# Reading the interface between a minibinder and a PIN family toxin

The starting design is a 91-residue minibinder that lays its second helix across a largely hydrophobic patch on its target, a putative PIN family toxin component of a toxin-antitoxin system from Pseudomonadota.

Target sequence: MRTPGIRVVIDTNVWISGLTSLAGAPAQITRKVIRHCQPVFSEATFDELKDRLWRPKFDRYISMDQRHALLADLDAVAHWVKVKPEIAAEALCRDVDDDKFLHAALAAQPAWLVTGDKDLLVLAQDMAPANVTIVSPADALASSLLRASAPFAHR

Starting binder: NIKERIVEVFRDFIRQAAADGVPVDPHFLLWAQILLMQLLFAVGLAESGGEDLDDPDFRPNRGDNLSDYTDEDFREAFNDRFADFYEEAAQ

Structure prediction before any mutation:
Amino acid sequence: MRTPGIRVVIDTNVWISGLTSLAGAPAQITRKVIRHCQPVFSEATFDELKDRLWRPKFDRYISMDQRHALLADLDAVAHWVKVKPEIAAEALCRDVDDDKFLHAALAAQPAWLVTGDKDLLVLAQDMAPANVTIVSPADALASSLLRASAPFAHR
Amino acid sequence: NIKERIVEVFRDFIRQAAADGVPVDPHFLLWAQILLMQLLFAVGLAESGGEDLDDPDFRPNRGDNLSDYTDEDFREAFNDRFADFYEEAAQ
Repeated sequence: MRTPGIRVVIDTNVWISGLTSLAGAPAQITRKVIRHCQPVFSEATFDELKDRLWRPKFDRYISMDQRHALLADLDAVAHWVKVKPEIAAEALCRDVDDDKFLHAALAAQPAWLVTGDKDLLVLAQDMAPANVTIVSPADALASSLLRASAPFAHR
Repeated sequence: NIKERIVEVFRDFIRQAAADGVPVDPHFLLWAQILLMQLLFAVGLAESGGEDLDDPDFRPNRGDNLSDYTDEDFREAFNDRFADFYEEAAQ
């Protein structure tokens, strides 16, 4: 029986950057979170990722079947949270469109939020008392906590 | 054509993993789908000559040229990263 890894909210830009490159911190962190952690989604964050993947500019790279298969597998692996109305009502970030990531992390606490967005990163100290750790992709890769458990065991 | 080859190599990789006794569960499939997507983007960027690199919604790291890869090269790419996936989990 595998021990579940830590809960990680990945901001949409990190998902997109990670899915669209083979190397670099976003690419590596998305693969490591899948292996060692529980990727967290709310309806709002999952819908945003889907909307970004459905932009026509991606049609020349990936098929609709590939996008559906990715989202189906991500849905099956993800730790889903329902953001309570009192959390959803909190305006936390300078850019209100980024509040959804903080809301998901608060609902999943203890949780990590992996983001390159400076408006989110400046909140790291404010969110620590709520057991939400906000880190960049590079800092997340440097952390030994992402290697704490195996999500996959071959028997 | 090269994208279709990658997809077929991906399918063969999943089939071979299953034949080798690897549990084909959602975590393994998600990891494999992510790698498949990353390879498809790398090939597509090589074919485009890098025209999409400056797009803010689409910021892939340019560095890999996979246009000359054979089917065995793609299989090795999956196998090498799968070995890392499995062995890192053991630490």

Along helix 2, the binder's Leu30, Ile34, Met37 and Phe41 cover a surface running from target Val77 past Leu19 to Tyr61. The following loop brings acidic side chains to target Lys57 and Arg60, while helix 3 meets target Arg35. Residues below belong to the binder unless marked as the target's.

All structures and effects on binding here are computed from a model's view of the interface, not measured. Each step makes substitutions in the baseline, the best design so far.

## Helix 2 and its surroundings

What happens with Leu29→Ala/Ala89→Leu, at positions that only graze target Asp73 and Arg35, respectively? The pair is predicted to be harmless, and the baseline stays. Ala29 has no lasting contact and Leu89 just brushes target Arg155, so there is probably little to gain or lose.

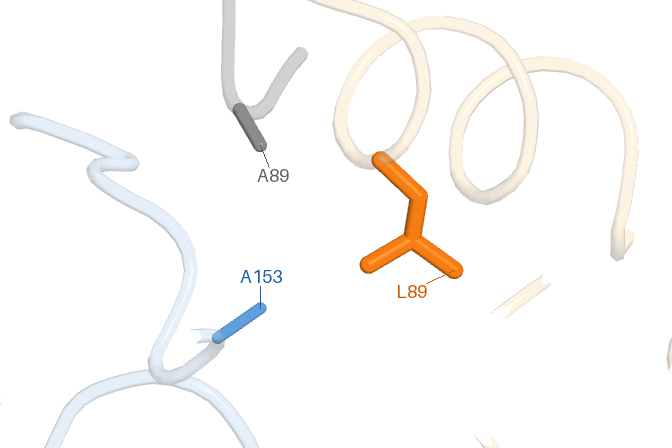
Ala89→Leu near target Ala153, with the old binder overlaid on the new pose; old side chains are gray, new ones orange and target residues blue. Only one of the repeated predictions is pictured each time, with dashes for its possible hydrogen bonds; a bond that most other predictions lack is treated as absent in the text.

How about Val22→Gln/Asp52→Tyr, where Val22 has no steady partner but Asp52 forms a salt bridge with target Arg60 and a hydrogen bond with target Tyr61? Predicted binding hardly changes, and the pair is not kept. Neither new residue holds on to the target, which suggests that Asp52's contacts are dispensable here.

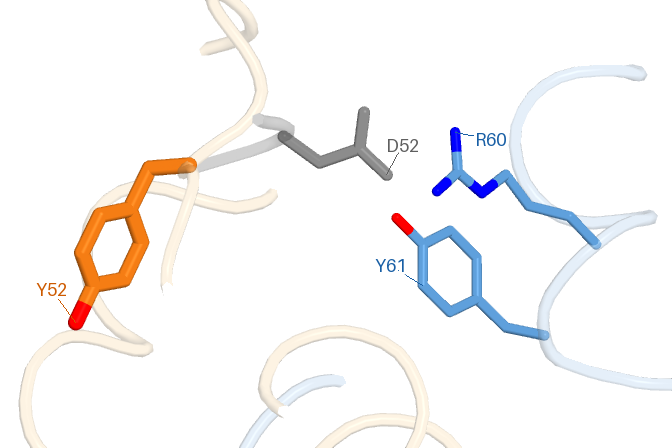
Asp52→Tyr beside target Arg60 and Tyr61.

Gln38 hydrogen-bonds to target Arg31 and the backbone of target Gly18 and Ser21, while Phe85 rests on target Arg35. What does Gln38→Tyr/Phe85→Tyr do? It is predicted to be neutral, leaving the baseline in place. Tyr38 lies against target Ser21 and Leu22 without those bonds, and Tyr85 disengages. New packing between Trp31 and target Arg31 may help compensate.

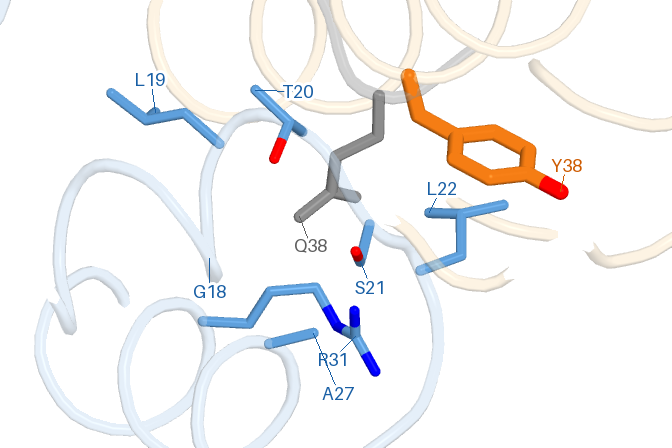
Gln38→Tyr among target Gly18, Ser21, Leu22 and Arg31.

And Leu30→Tyr/Gln38→Thr, which changes that same glutamine and a leucine nestled among target Ile34, Asp73, Leu74 and Val77? This is predicted to diminish binding severely. No reliable pose emerges, so there are no contacts to interpret. Tyrosine may be too large for the leucine's niche, though threonine, a poor helix former, could contribute.

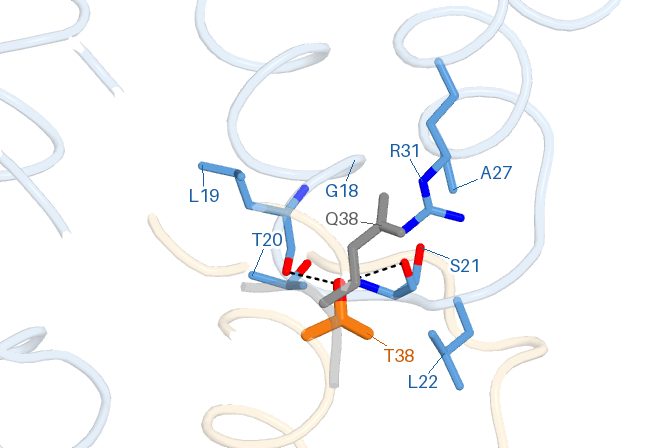
Gln38→Thr with target Gly18, Ser21, Leu22 and Arg31.

Phe41 sits against target Thr20, Phe58, Tyr61 and Ile62, and Asp64 skims target Leu22. How does Phe41→Ile/Asp64→Val fare? It is predicted to boost binding greatly and becomes the baseline. Ile41 touches only target Thr20 and Tyr61, Val64 remains peripheral, and Trp31 now packs against target Arg31 and Ile34. The smaller side chain may let the helix seat better, or removing a charge near target Leu22 may help.

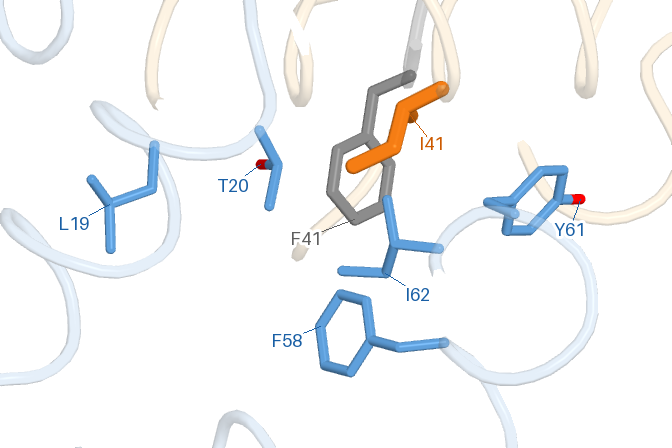
Phe41→Ile among target Thr20, Phe58, Tyr61 and Ile62.

## The flanking helices and the acidic loop

What comes of Phe85→Val/Glu88→Gly, when both old residues engage target Arg35, one by packing and one by a salt bridge? The pair is predicted to be harmful. Val85 reaches target Arg31 and Arg35, but Gly88 offers no contact. Losing the charge pair and putting flexible glycine in a helix are both plausible costs.

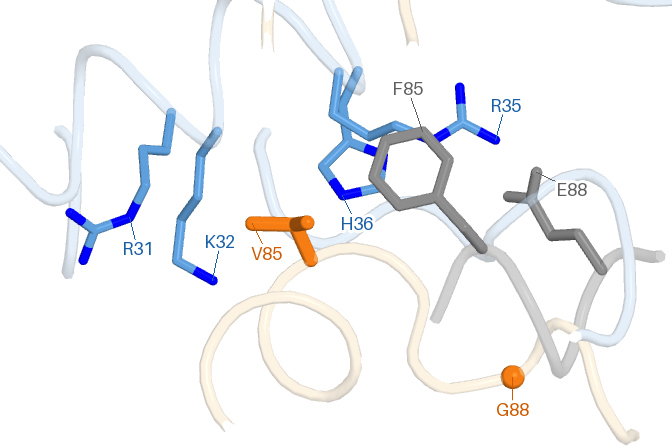
Phe85→Val/Glu88→Gly near target Arg31 and Arg35, with the old binder overlaid on the new pose.

Lys3 donates a hydrogen bond to the backbone of target Arg60, and Leu29 lies just within reach of target Asp73. Where does Lys3→Met/Leu29→Lys lead? Predicted binding diminishes sharply. Met3 exchanges the bond for packing on target Tyr61, and Lys29 forms a salt bridge with target Asp73. Exposed salt bridges often earn little, but the contacts do not reveal which substitution is responsible.

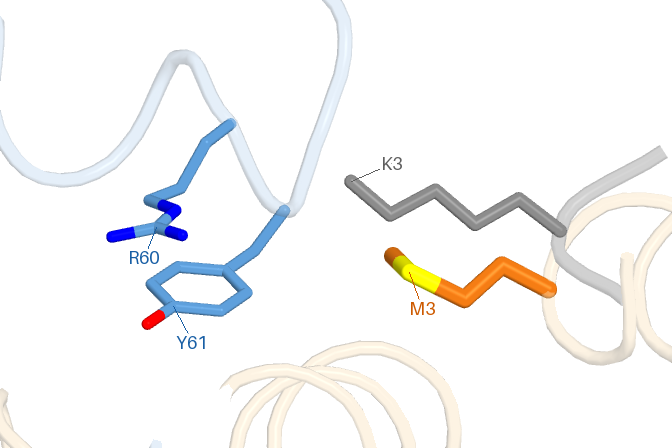
Lys3→Met beside target Arg60 and Tyr61.

The binder's Phe58 nestles against target Lys57, Phe58 and Tyr61, while Arg81 sits near the like charge of target Arg31. What follows from Phe58→Tyr/Arg81→Trp? It is predicted to diminish binding. Trp81 leans on target Arg31, but Tyr58 loses its hold and the pose shifts. The added hydroxyl may fit poorly where the plain ring sat.

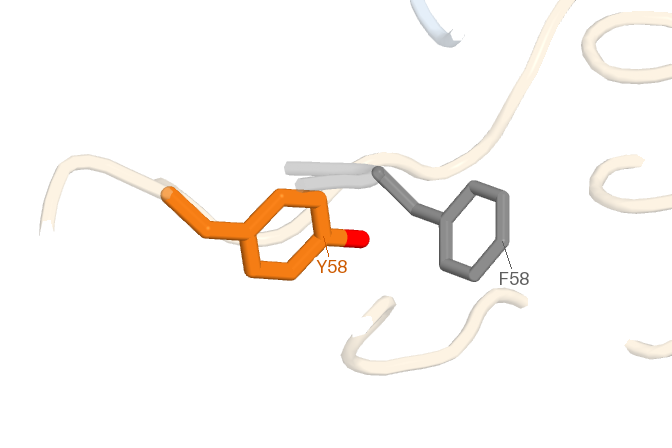
Phe58→Tyr, with the old binder overlaid on the new pose and no target residue near enough to draw.

What about Leu29→Phe/Glu51→Ile, given Leu29's glancing contact and the salt bridge Glu51 makes with target Arg60 in this baseline? The combination is predicted to be very harmful. Phe29 still only grazes target Asp73, and Ile51 has no partner. The lost bridge may matter, as may a disturbance near the start of helix 2, where Pro26 leaves target Ala76.

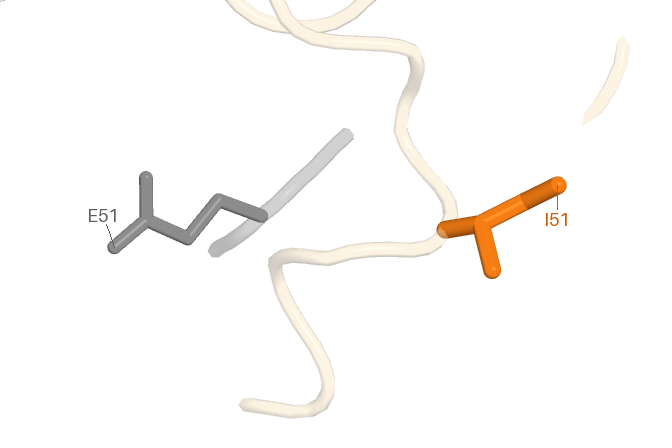
Glu51→Ile, with the old binder overlaid on the new pose and no target residue in drawing range.

How does the interface take Phe58→Glu/Glu88→Leu, which replaces the loop's packed ring and the acidic partner of target Arg35? Binding is predicted to diminish steeply. Glu58 touches target Ile16 and pairs with target Lys57, while Leu88 merely packs on target Arg35. The new charge pair apparently cannot repay the lost aromatic packing and the vanished salt bridges of Glu88 and Glu51.

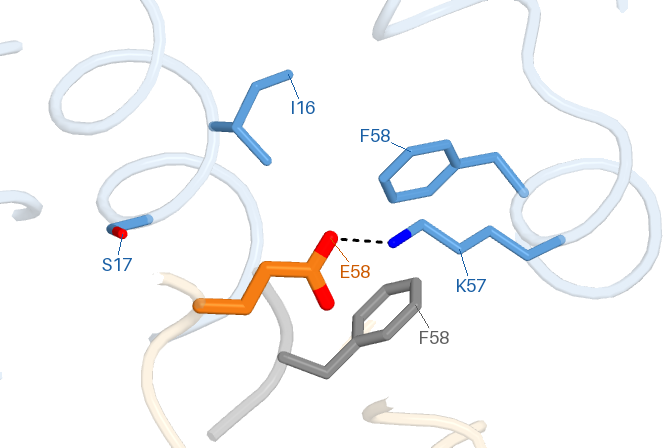
Phe58→Glu near target Ile16, Lys57 and Phe58, with the old binder overlaid on the new pose.

## The middle of helix 2 and the neighbouring loop

The binder's Ile34 rests on target Leu19, and Pro60 brushes target Ser17 and Ser21. What is the effect of Ile34→Val/Pro60→Lys? The prediction is that it harms binding. Val34 touches target Leu19 and Ile34, and Lys60 reaches target Pro26, so the local contacts offer no clear explanation. Proline may have helped hold the loop's shape.

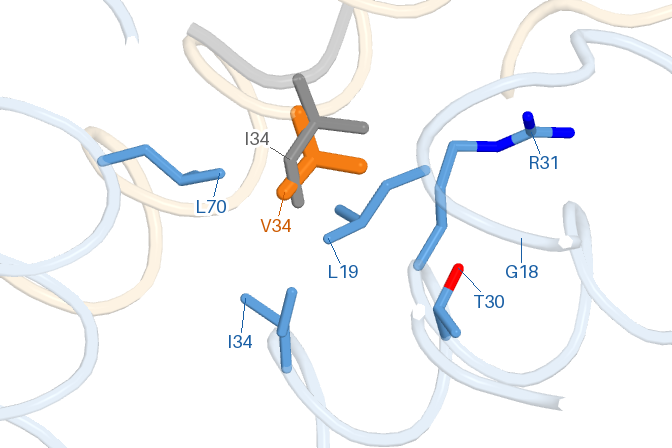
The binder's Ile34→Val among target Leu19, Ile34 and Leu70.

What happens with Leu35→Tyr/Asp55→Phe, where Leu35 skims target Leu22 and Asp55 forms a salt bridge with target Lys57? The pair is predicted to diminish binding. Tyr35 settles on target Leu22 and Phe55 on target Lys57, Phe58 and Tyr61, but the pose moves and Glu51 loses its bridge too. Extra packing seems a poor trade for charge pairing along this basic edge.

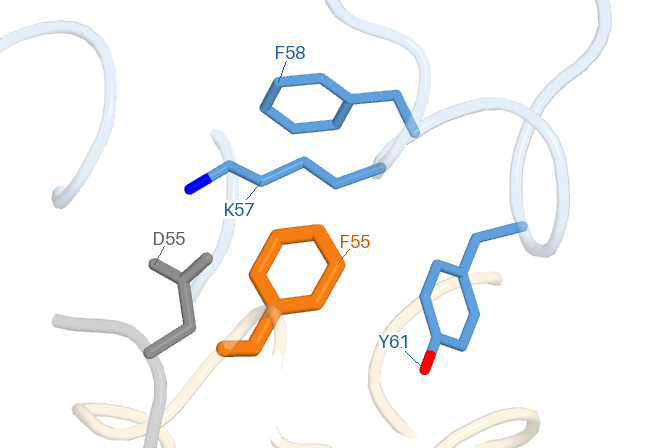
Asp55→Phe against target Lys57, Phe58 and Tyr61.

## Around target Arg35 and Tyr61

Lys3 binds the backbone of target Arg60, and His27 leans on target Val77. What does Lys3→Arg/His27→Val bring? It is predicted to be helpful and is carried forward as the baseline. Arg3 keeps the backbone bond, Val27 packs against target Ile34 and Arg35, and Leu30 regains target Val77. A compact hydrophobic residue may suit this corner better, though neither substitution is tested alone.

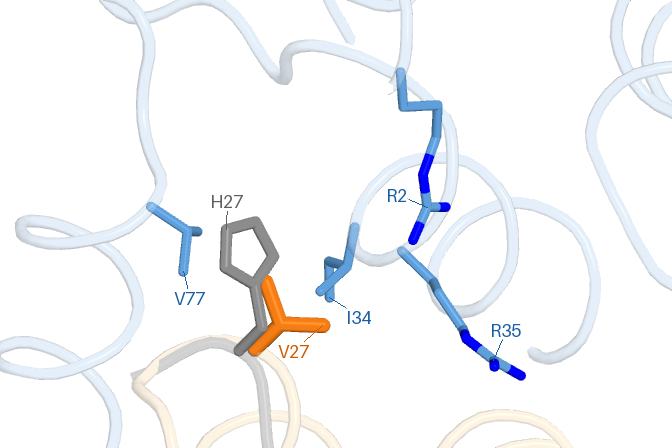
His27→Val among target Ile34, Arg35 and Val77.

Trp31 now covers target Arg31, Ile34 and Arg35 and hydrogen-bonds to the backbone of the first. How does Arg3→Met/Trp31→Leu, which changes two backbone-bonding residues, turn out? It is predicted to be harmless, and the baseline stands. Both bonds go, but Leu31 covers the same three residues, Met3 finds target Tyr61, and Asp84 pairs with target Arg35. Packing may be what counts at position 31, and methionine's tolerance here casts suspicion on Lys29 in the earlier pair.

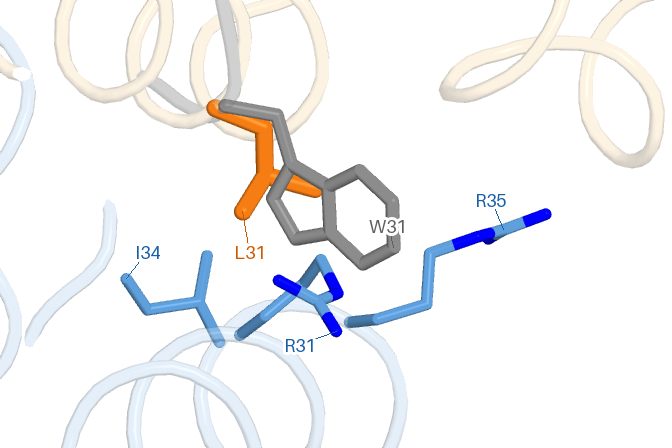
Trp31→Leu against target Arg31, Ile34 and Arg35.

What of Gln33→His/Phe85→Gln, at residues resting on target Leu70 and Arg35, respectively? A large loss of binding is predicted. His33 adds contact with target Ala69 and a hydrogen bond to target Asp73, but Gln85 scarcely reaches target Arg35, and Val27 and Trp31 lose contacts nearby. The ring at position 85 may support that whole cluster.

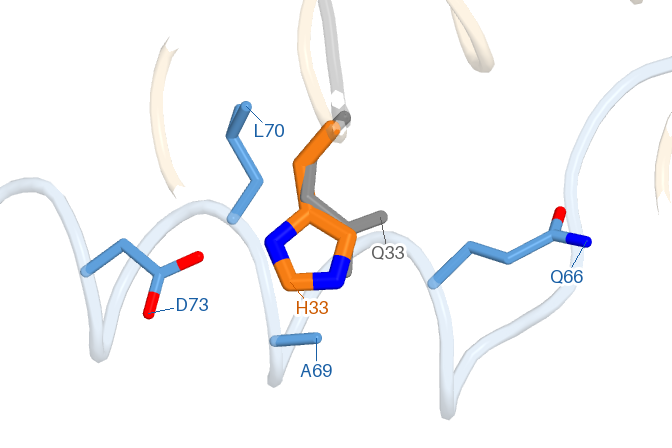
Gln33→His near target Ala69, Leu70 and Asp73.

Both Trp31 and Arg81 press on target Arg31, so what does Trp31→Gln/Arg81→Tyr do? It is predicted to be harmful. Gln31 retains the backbone bond and target Ile34 but stops packing on the two arginines, while Tyr81 touches target Arg31 and Pro151. This fits a need for hydrophobic bulk at position 31, although an aromatic at 81 also featured in an earlier loss.

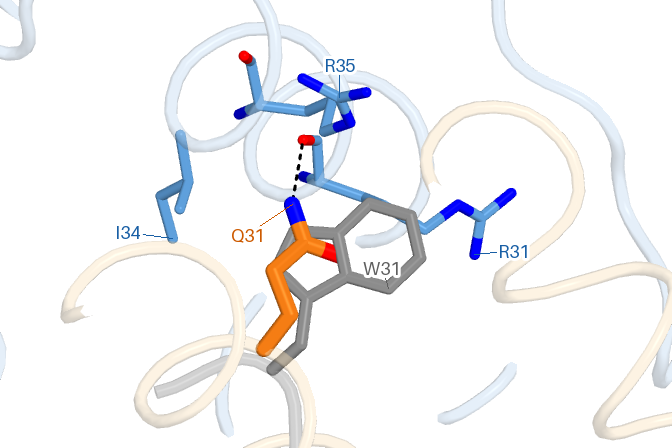
Trp31→Gln beside target Arg31, Ile34 and Arg35.

Leu45 lies on target Tyr61 and Phe85 on target Arg35. How does Leu45→Tyr/Phe85→Glu compare? It is predicted to diminish binding greatly. Tyr45 keeps the same partner and Glu85 forms a salt bridge with target Arg35, yet Val27 loses touch with that arginine. Charge probably cannot replace the ring at 85, though the bulkier Tyr45 may share the blame.

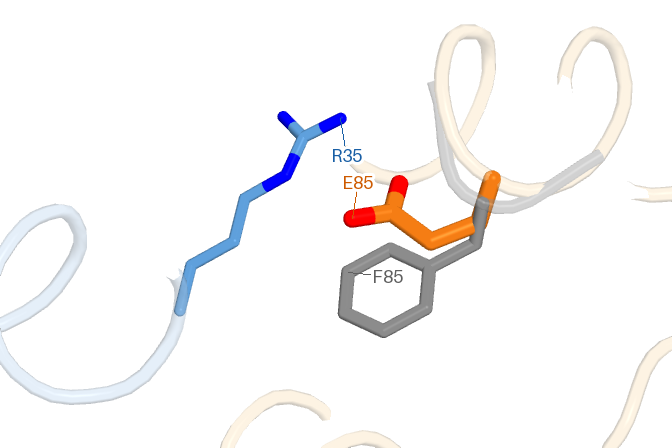
Phe85→Glu beside target Arg35.

## What the target wants

The best design carries Phe41→Ile/Asp64→Val and Lys3→Arg/His27→Val, which together are predicted to boost binding greatly over the start, with a confidently modelled interface.

Its sequence: NIRERIVEVFRDFIRQAAADGVPVDPVFLLWAQILLMQLLIAVGLAESGGEDLDDPDFRPNRGVNLSDYTDEDFREAFNDRFADFYEEAAQ

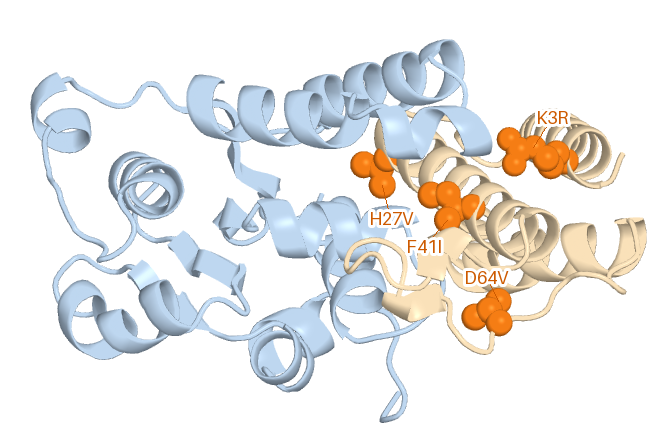
The whole final complex, with the target pale blue, the binder pale orange and side chains that differ from the start as orange spheres.

The predictions favor a hydrophobic face on helix 2: Leu30 among target Ile34, Leu74 and Val77, binder Ile34 and Met37 over target Leu19, and compact Val27 and Ile41 toward either end. Position 31 accepts tryptophan or leucine, and position 38 glutamine or tyrosine.

Around that face, they favor phenylalanine at binder position 58, an aromatic ring at 85, and acidic residues at 51, 55 and 88 facing target Arg60, Lys57 and Arg35. Arginine at 3 preserves the bond to the target's backbone.

Because substitutions come in pairs, individual blame remains an inference. Still, the predictions argue against trading those rings for glutamate or glutamine, trading those acids for hydrophobic bulk, or placing lysine or phenylalanine at 29, tyrosine at 30 or aromatics at 81. They favor preserving the existing packing and charge pairs over adding a new salt bridge at their expense.